Side-chain preferences of an antibody Fv modelled against an AraC family regulator

An arginine near the C-terminal end of the target, an AraC family transcriptional regulator from Bacillota, marked one side of a largely helical site and met the third light-chain loop of the starting antibody Fv. All structures and effects on binding described here came from computational prediction, with no laboratory measurement behind them.

Target sequence: MDKIYIKIINKTEDYIEENKHRKITLEDVANNINLSPYHFHRLFTKYSKETLNQFVTRMKMERSAMFLVVNKDITITEIAYKYGYTSSSSYNKAFKKYYGVSPTEYRKARMEKL

Starting Fv: VH: EVQLQQSGPELVKPGASVKMSCKASGYTFTRYEMHWVKQKPGQGLEWIGYIFPENGNTKYNEKFKGKATLTSDKSSSTAYMELSSLTSEDSAVYYCARGIPLNYWGQGTLVTVSA VL: DIVMTQSPATLSVTPGDRVSLSCRASQSISKNLHWYRQKSHESPRLLIKYASTLVSGIPSRFSGSGSGSDFTLSINSVEPEDVGVYYCQNNLLLPLTFGSGTKLEIK

This is the structural model for those sequences.
Amino acid sequence: MDKIYIKIINKTEDYIEENKHRKITLEDVANNINLSPYHFHRLFTKYSKETLNQFVTRMKMERSAMFLVVNKDITITEIAYKYGYTSSSSYNKAFKKYYGVSPTEYRKARMEKL
Amino acid sequence: EVQLQQSGPELVKPGASVKMSCKASGYTFTRYEMHWVKQKPGQGLEWIGYIFPENGNTKYNEKFKGKATLTSDKSSSTAYMELSSLTSEDSAVYYCARGIPLNYWGQGTLVTVSA
Amino acid sequence: DIVMTQSPATLSVTPGDRVSLSCRASQSISKNLHWYRQKSHESPRLLIKYASTLVSGIPSRFSGSGSGSDFTLSINSVEPEDVGVYYCQNNLLLPLTFGSGTKLEIK
Repeated sequence: MDKIYIKIINKTEDYIEENKHRKITLEDVANNINLSPYHFHRLFTKYSKETLNQFVTRMKMERSAMFLVVNKDITITEIAYKYGYTSSSSYNKAFKKYYGVSPTEYRKARMEKL
Repeated sequence: EVQLQQSGPELVKPGASVKMSCKASGYTFTRYEMHWVKQKPGQGLEWIGYIFPENGNTKYNEKFKGKATLTSDKSSSTAYMELSSLTSEDSAVYYCARGIPLNYWGQGTLVTVSA
Repeated sequence: DIVMTQSPATLSVTPGDRVSLSCRASQSISKNLHWYRQKSHESPRLLIKYASTLVSGIPSRFSGSGSGSDFTLSINSVEPEDVGVYYCQNNLLLPLTFGSGTKLEIK
């Protein structure tokens, strides 16, 4: 793996987490790591089969799933809003697309065997 | 870049305890679960458990409750695993890995329990 | 506990071959299946997450498919560097569980 690409992805992941409540554009990500949008796009597409939007969405899903499990008392609605969804319904739909189960089912699966 | 640097090999006697470390760098330590995985020589992988450094929350595989204790130190970005009451069955390589998914792995710590 | 059953245990191939590795979960885990490769004397490396998502930096000759309880890792043209043991992993239910592995060898 190209070491420069890994560093860029890690910085982009941190940026996404810090800005998870809003829309994140190519320009936002590129500026955060001091690359032109053109240069970032070329590098990103060289190593990734996802679009930037797909990557951002997947990152939000992965991060929210971890947050959901480690914070037992947060509601699905609260997590949905924290990650920029306008409703729990839209969050549930996106989550099911990535995980094949609802956020509630996912949390239960990771906690029932305590 | 993300790096997980584990402590060196341990040669220990039965009945003793050992505490190994996993120092994280290149990412925000408190935002990710740190998992631990056992691999006996020539064998497969066995999940031990995880710790979430932000709040210290842990989950253990039932097989390792009472055997393994997971802790972390936010200030040094280091996760720890202590194995107690060691037997020859505990001789293995132990990995730390950043979850989820287990995307980055440490180099492993070899523990050898010998009379 | 979810038992992950991998087959075959060992697969001996010639470079350029197309290969498929099987993983079966004892109950449905939907898409919550990850694939790892462990080369000799190295740590495992994540290849495929959530059944079919190729990890950044992994060669495009690798692909994953399946959902529910039956999963496949495919390599469309094996290279000598692909030698190692491949593990599938349940990521839905605790405890997280790994298959016993498929050893890929070059003839």

Residues were numbered sequentially along each chain, without an antibody numbering scheme. In the starting model, light-chain CDR-L3 lay against target Ala109 and Arg110, while CDR-L1 hydrogen-bonded to the backbone of target Lys97 and Tyr99. Heavy-chain Glu33 and Phe52 covered target Met66 and Val70, and heavy-chain Arg31 formed salt bridges with target Asp14 and Glu18. Each trial modified, and was compared with, the best design so far, called the template.

The first trial introduced heavy-chain p.Pro101Asn in CDR-H3, and predicted binding was stronger. Proline had made no steady contact, and asparagine only grazed target Glu62. However, heavy-chain Ile100 now packed against target Ala65 and Tyr106, and heavy-chain Phe52 against target Met66. Removing the proline ring may have let the loop settle closer. This variant became the template.

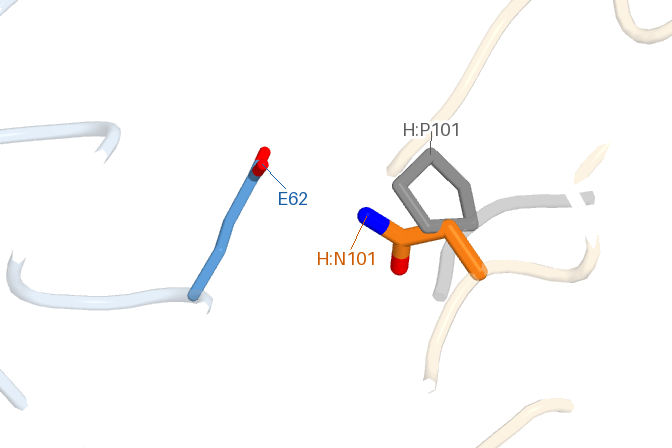
Heavy-chain p.Pro101Asn beside target Glu62, with the old side chain in gray, the new one in orange and target residues in blue. The close-ups each come from a single predicted structure, whose polar contacts are dashed; only those that persist from model to model count as bonds in the text.

Light-chain p.Asn91Ser, in CDR-L3, came out behind in the prediction. Both residues made a backbone hydrogen bond with target Arg110, but light-chain Leu94 lost its backbone bond to target Ala109. Asparagine may therefore have helped hold the loop in register.

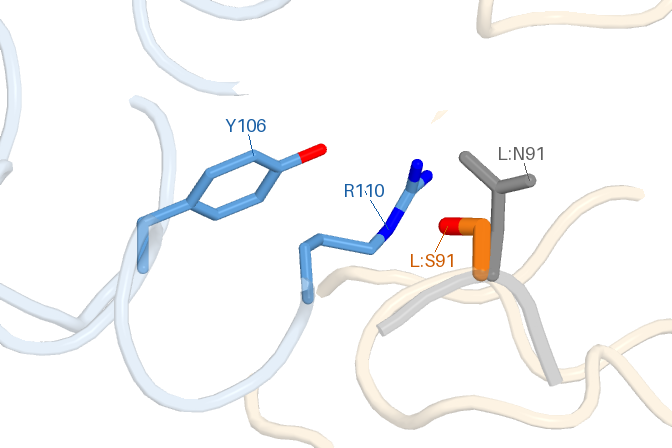
Light-chain p.Asn91Ser with target Tyr106 and Arg110.

Heavy-chain p.Glu33Lys, in CDR-H1, was expected to hurt binding. Glutamate had packed against target Met66, whereas lysine made a backbone hydrogen bond with target Glu18 in a different pose. The charge reversal apparently did not suit the original arrangement.

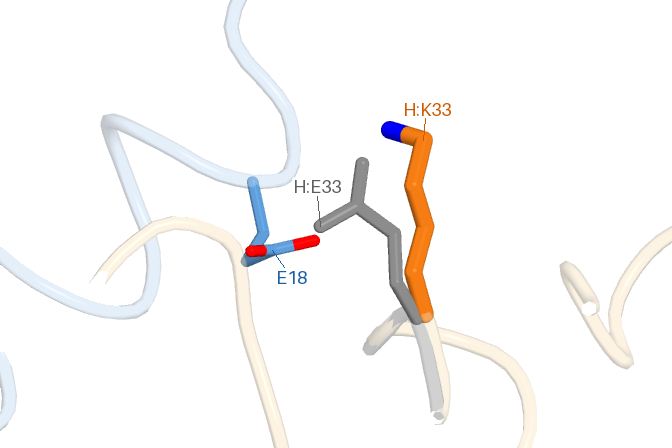
Heavy-chain p.Glu33Lys and target Glu18, with the old binder superimposed on the new pose.

With heavy-chain p.Asn57Asp in CDR-H2, the design came out ahead in the prediction. Asparagine had hydrogen-bonded to the backbone of target Val70, which aspartate merely brushed, and the salt bridge from light-chain Lys49 to target Glu62 also disappeared. These losses did not explain the gain. Asp57 joined Asn101 in the template.

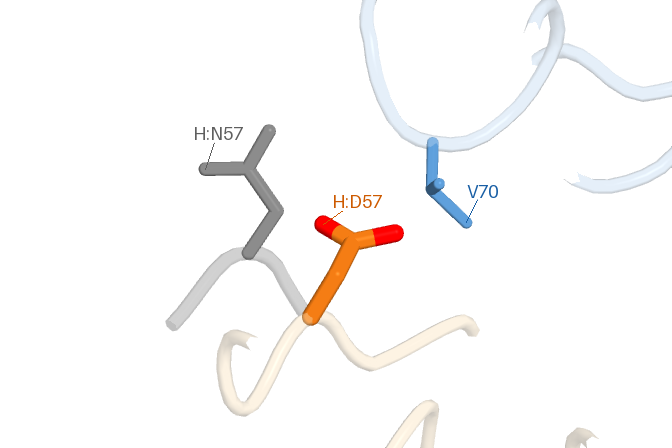
Heavy-chain p.Asn57Asp beside target Val70.

The next trial combined light-chain p.Asn32Trp in CDR-L1 with p.Tyr50Met in CDR-L2, and predicted binding was far weaker. Asn32 had hydrogen-bonded to the backbone of target Tyr99, and Tyr50 had packed against target Tyr98 and Tyr99. The variant could not be placed reliably. Either the bulky indole or the loss of aromatic packing could have been responsible.

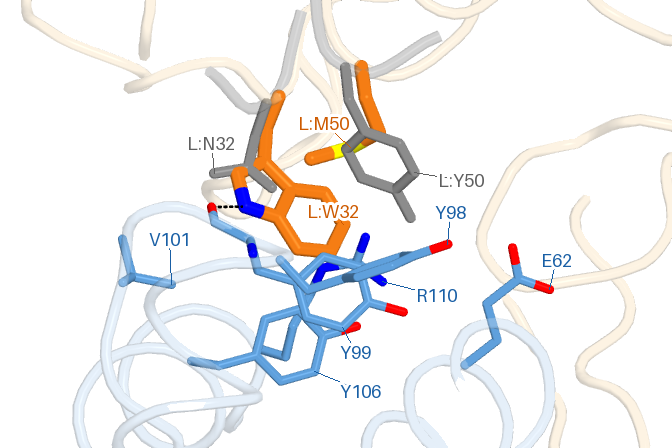
Light-chain p.Asn32Trp and p.Tyr50Met near target Tyr98, Tyr99 and Arg110.

Light-chain p.Ser30Arg in CDR-L1 and p.Leu94Phe in CDR-L3 were together predicted to diminish binding sharply. In the template, Ser30 hydrogen-bonded to the backbone of target Gly100, while Leu94 packed against target Arg110 and shared a backbone bond with target Ala109. Both mutations added bulk at close contacts, but no dependable pose emerged, and this trial could not separate their effects.

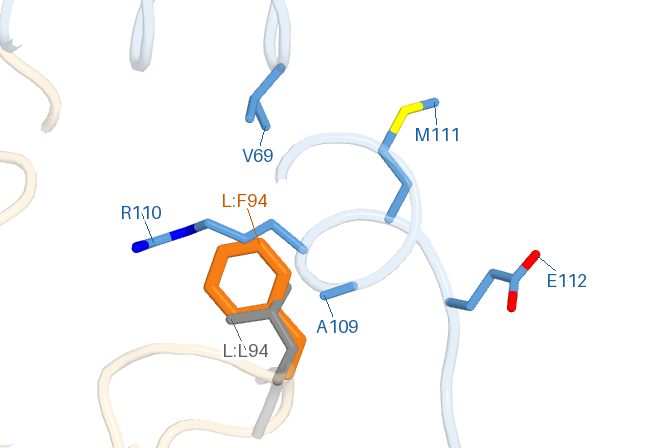
Light-chain p.Leu94Phe near target Val69, Ala109 and Arg110.

Light-chain p.Ser56Asp, in CDR-L2, left predicted binding essentially unchanged. Serine had no lasting contact, whereas aspartate packed against and hydrogen-bonded to target Tyr5. The salt bridge between light-chain Lys49 and target Glu62 returned, but heavy-chain Gly26 lost its backbone bond to target Asn10. This exchange of peripheral contacts brought no evident benefit, and the template was retained.

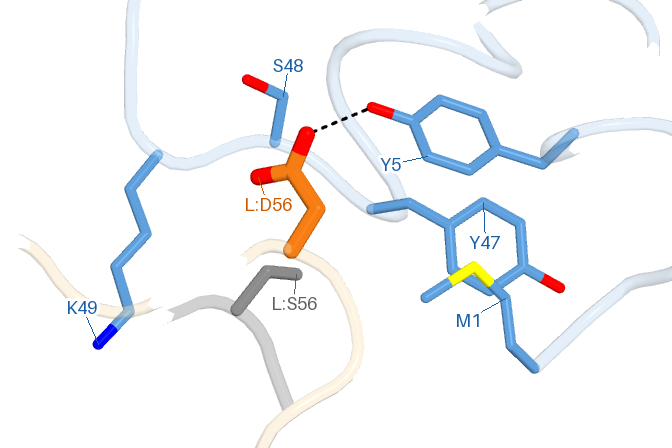
Light-chain p.Ser56Asp near target Met1, Tyr5 and Lys49.

Predicted binding was weaker with heavy-chain p.Arg31Leu in CDR-H1. Arginine had formed a salt bridge with target Asp14, packed against target Glu17 and Arg63, and made a backbone hydrogen bond with the latter. Leucine kept only the packing on Arg63. A long cationic side chain apparently suited this acidic patch, despite the like charge nearby.

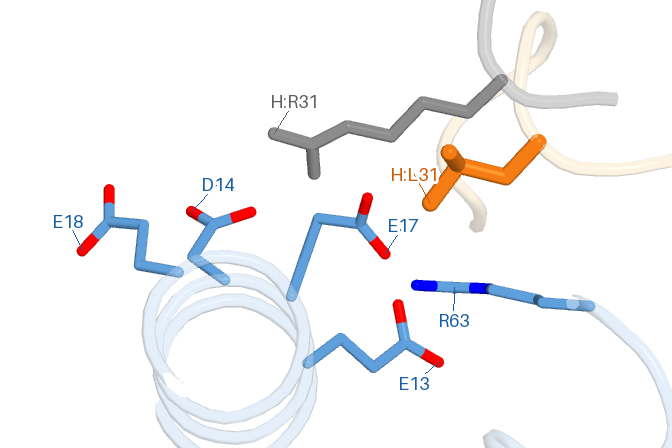
Heavy-chain p.Arg31Leu among target Asp14, Glu17, Glu18 and Arg63.

Heavy-chain p.Phe52Tyr, in CDR-H2, made no appreciable difference to the prediction. Both rings packed against target Met66 and Val70, so this hydrophobic surface seemed to tolerate the added hydroxyl without making use of it. Phenylalanine stayed in the template.

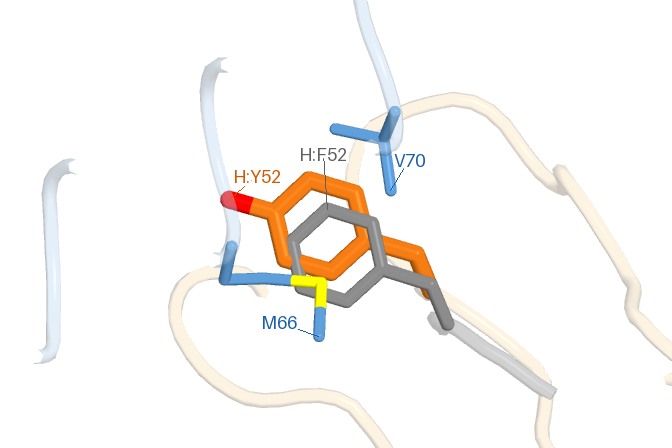
Heavy-chain p.Phe52Tyr with target Met66 and Val70.

Pairing heavy-chain p.Glu33Thr with p.Phe52Ile put the design far behind in the prediction. Both original residues had rested on target Met66, with Phe52 also covering Val70, and the variant had no reliable pose. The shorter, beta-branched replacements may have left this patch poorly covered, although neither was tested alone.

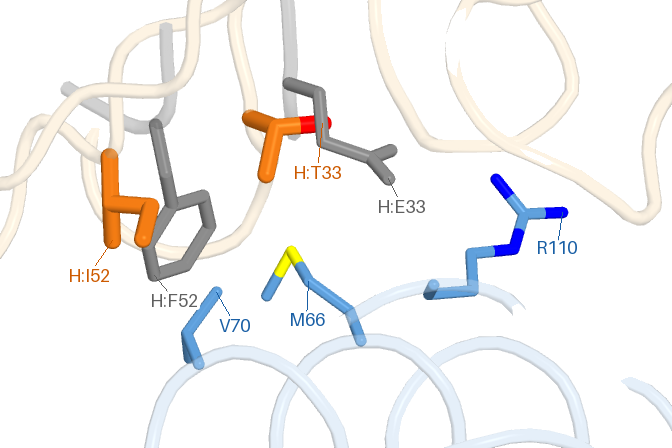
Heavy-chain p.Glu33Thr and p.Phe52Ile near target Met66, Val70 and Arg110.

Light-chain p.Leu92Tyr, in CDR-L3, was predicted to diminish binding. Tyrosine preserved leucine's packing against target Tyr106 and Ala109 and its backbone bond with Arg110, and also reached target Val101. Meanwhile, light-chain Ser30 switched its hydrogen bond from the backbone of target Gly100 to that of Tyr99. The larger ring may have disturbed the neighbouring loop, offsetting its extra contact.

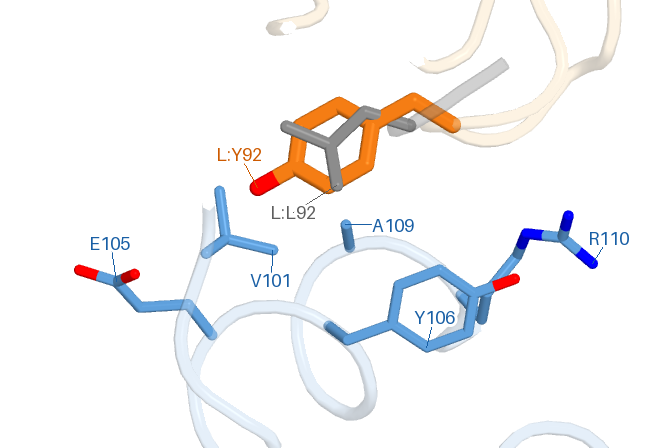
Light-chain p.Leu92Tyr with target Val101, Tyr106, Ala109 and Arg110.

Heavy-chain p.Arg31Lys was tried together with light-chain p.Asn32Asp, and predicted binding was much weaker. The pose became too uncertain to assign contacts. Lysine kept the charge that had paired with target Asp14 but lacked the guanidinium group, while aspartate lacked the amide donor available for bonding to the backbone of target Tyr99. Either apparently conservative mutation could have mattered.

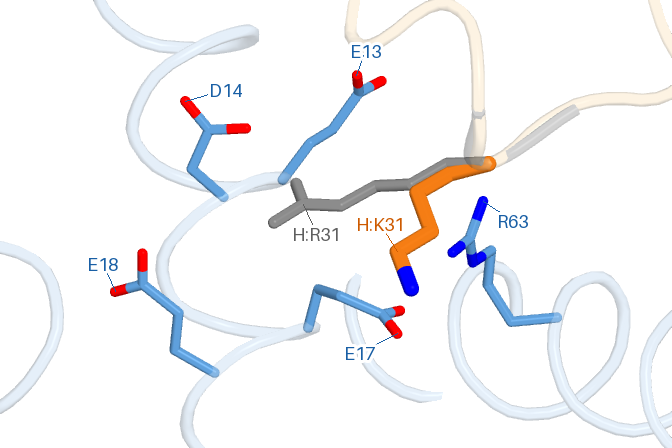
Heavy-chain p.Arg31Lys near target Asp14, Glu17 and Arg63, with the variant superimposed on the earlier pose.

The prediction was about level for heavy-chain p.Gly26Gln in CDR-H1. Glycine's backbone hydrogen bond with target Asn10 gave way to glutamine packing against target Ile6. Neither contact at this edge seemed decisive, and the mutation was not carried forward.

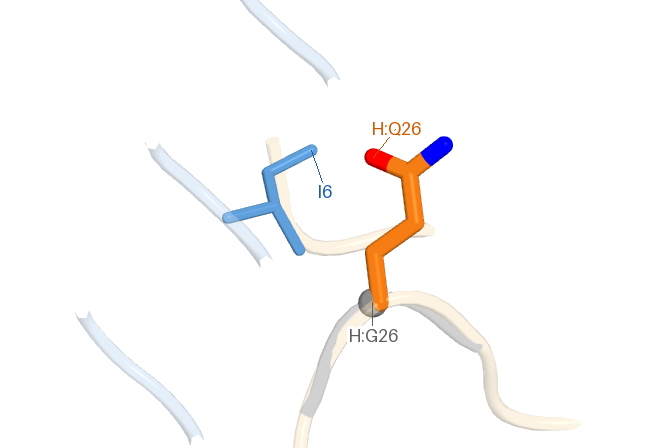
Heavy-chain p.Gly26Gln and target Ile6, with the old binder superimposed on the new pose.

Heavy-chain p.Glu33Asn was expected to hurt binding severely. Where glutamate had packed against target Met66, asparagine left the Fv without a trustworthy pose. Because this mutation stood alone, it showed that position 33 was sensitive in its own right. Lysine, threonine and asparagine all removed the negative charge and altered the reach, so either property may have been important.

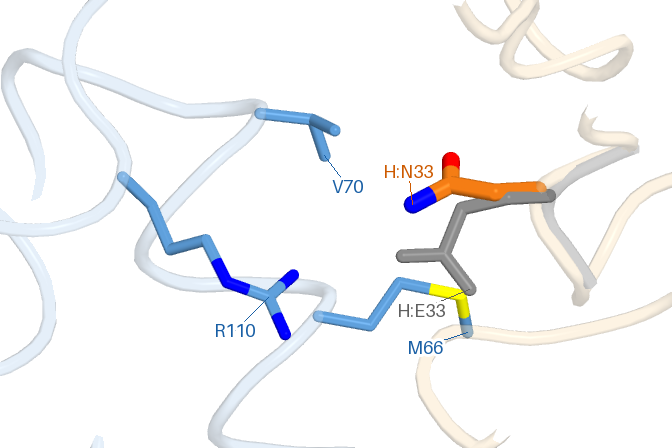
Heavy-chain p.Glu33Asn near target Met66, Val70 and Arg110, with the variant superimposed on the earlier pose.

Heavy-chain p.Ile100Asp, in CDR-H3, came out roughly even in the prediction. Isoleucine had packed against target Glu62 and Tyr106, whereas aspartate hydrogen-bonded to Tyr106 and formed a salt bridge with target Arg110. Losses elsewhere included a hydrogen bond from heavy-chain Asn101 to target Glu62 and a salt bridge from light-chain Asp1 to target Lys113. Gains and losses plausibly cancelled, and isoleucine was kept.

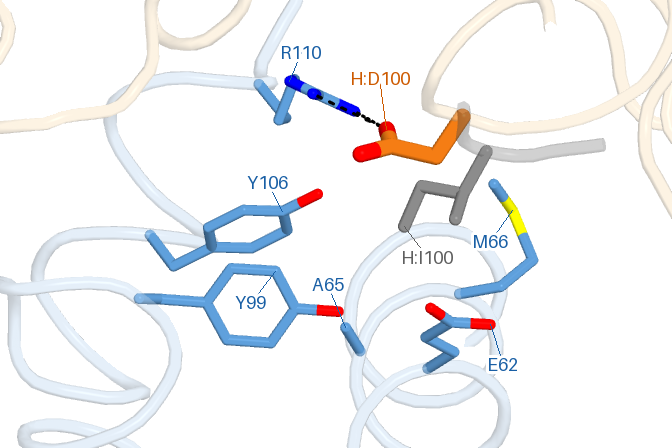
Heavy-chain p.Ile100Asp among target Glu62, Tyr106 and Arg110.

No clear change in predicted binding followed heavy-chain p.Thr28Asn in CDR-H1. Both small polar residues made only glancing contact with target Asp14, suggesting that this position contributed little. The template stayed as it was.

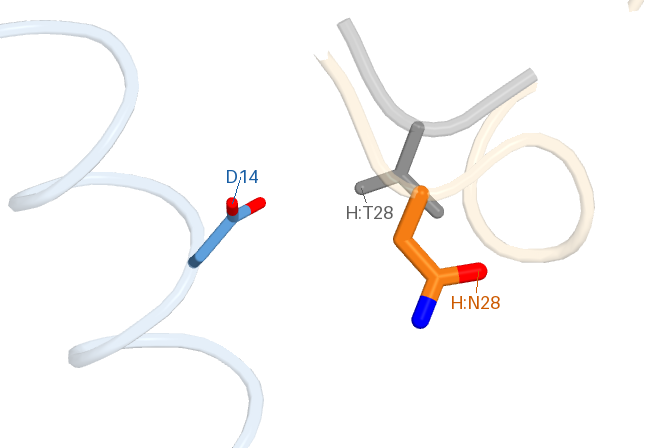
Heavy-chain p.Thr28Asn beside target Asp14.

Heavy-chain p.Tyr50Gln in CDR-H2, combined with light-chain p.Leu94Phe, was predicted to boost binding. Glutamine, like tyrosine, only skimmed target Val69 and Val70. Phenylalanine retained leucine's contacts with target Ala109 and Arg110 and added packing against Val69. Heavy-chain Asn55 and Lys59 also gained hydrogen bonds to the backbone of target Val70 and Val69, respectively. The smaller glutamine may have made room for the ring, but neither mutation could be credited alone. Both entered the template. Since Phe94 was acceptable here, its earlier setback may have reflected light-chain Arg30 or the presence of heavy-chain Tyr50.

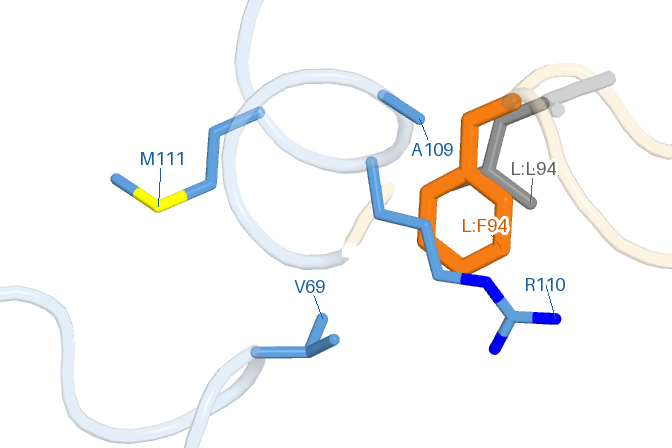
Light-chain p.Leu94Phe with target Val69, Ala109, Arg110 and Met111.

The reversion heavy-chain p.Gln50Tyr, together with light-chain p.Leu96Ser in CDR-L3, fell far behind in the prediction. Tyrosine packed against target Val70, while serine lost leucine's light contact with target Arg110. Although some new contacts formed, heavy-chain Asn55 and Lys59 lost their bonds to the target backbone, as did light-chain Leu92 its backbone bond with Arg110. Crowding between heavy-chain Tyr50 and light-chain Phe94, or weaker loop support from serine, could explain this result.

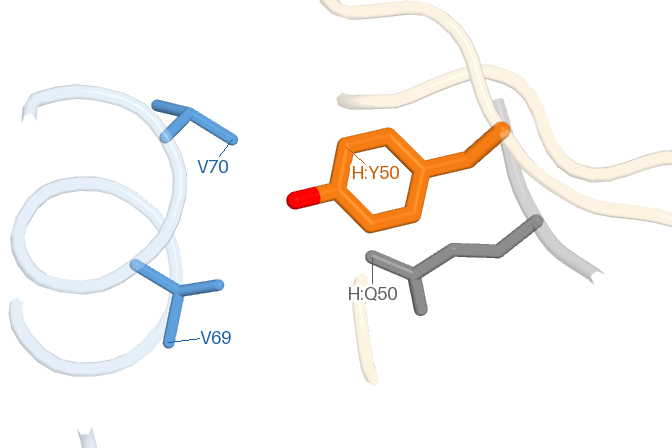
Heavy-chain p.Gln50Tyr beside target Val69 and Val70.

The best design overall thus carried heavy-chain p.Tyr50Gln, p.Asn57Asp and p.Pro101Asn with light-chain p.Leu94Phe. Its interface was modelled with confidence, and its predicted binding was far stronger than that of the starting Fv.

Final Fv: VH: EVQLQQSGPELVKPGASVKMSCKASGYTFTRYEMHWVKQKPGQGLEWIGQIFPENGDTKYNEKFKGKATLTSDKSSSTAYMELSSLTSEDSAVYYCARGINLNYWGQGTLVTVSA VL: DIVMTQSPATLSVTPGDRVSLSCRASQSISKNLHWYRQKSHESPRLLIKYASTLVSGIPSRFSGSGSGSDFTLSINSVEPEDVGVYYCQNNLLFPLTFGSGTKLEIK

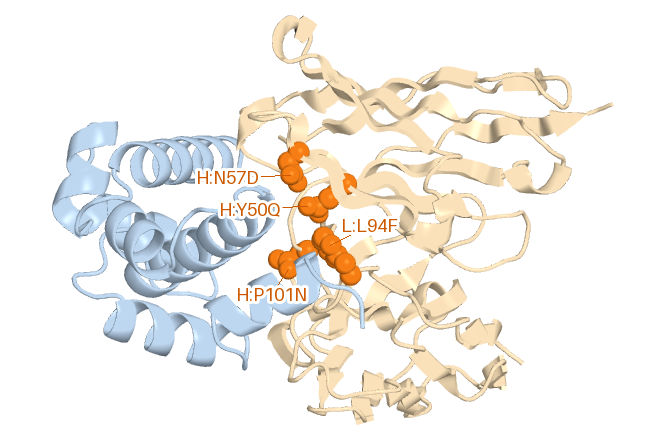
The final complex, with the target in pale blue, the binder in pale orange and side chains differing from the start as orange spheres.

Taken together, the predictions favored a binder that covered the target's hydrophobic Met66, Val69 and Val70 while hydrogen-bonding to the adjacent backbone. This meant glutamate at heavy-chain 33, an aromatic ring at heavy-chain 52, and heavy-chain Gln50 paired with light-chain Phe94. Aspartate was preferred at heavy-chain 57, and asparagine over proline at heavy-chain 101, where it eventually bonded to target Glu62. The acidic patch around target Asp14 was best served by heavy-chain Arg31. Target Ala109 and Arg110 suited a CDR-L3 with Asn91 and Leu92, while the target's Tyr98 to Gly100 stretch was met by light-chain Ser30, Asn32 and Tyr50, which were only ever altered in paired mutations.

The predictions argued against replacing heavy-chain Glu33, making heavy-chain 31 hydrophobic, shortening light-chain 91 or enlarging light-chain 92, and advised caution with light-chain 30, 32, 50 and 96. Mutations at heavy-chain 26, 28 and 100 and light-chain 56 offered no expected gain, even when they added a hydrogen bond or salt bridge. What the predictions favored was close packing that preserved the backbone hydrogen bonds at the centre of the site.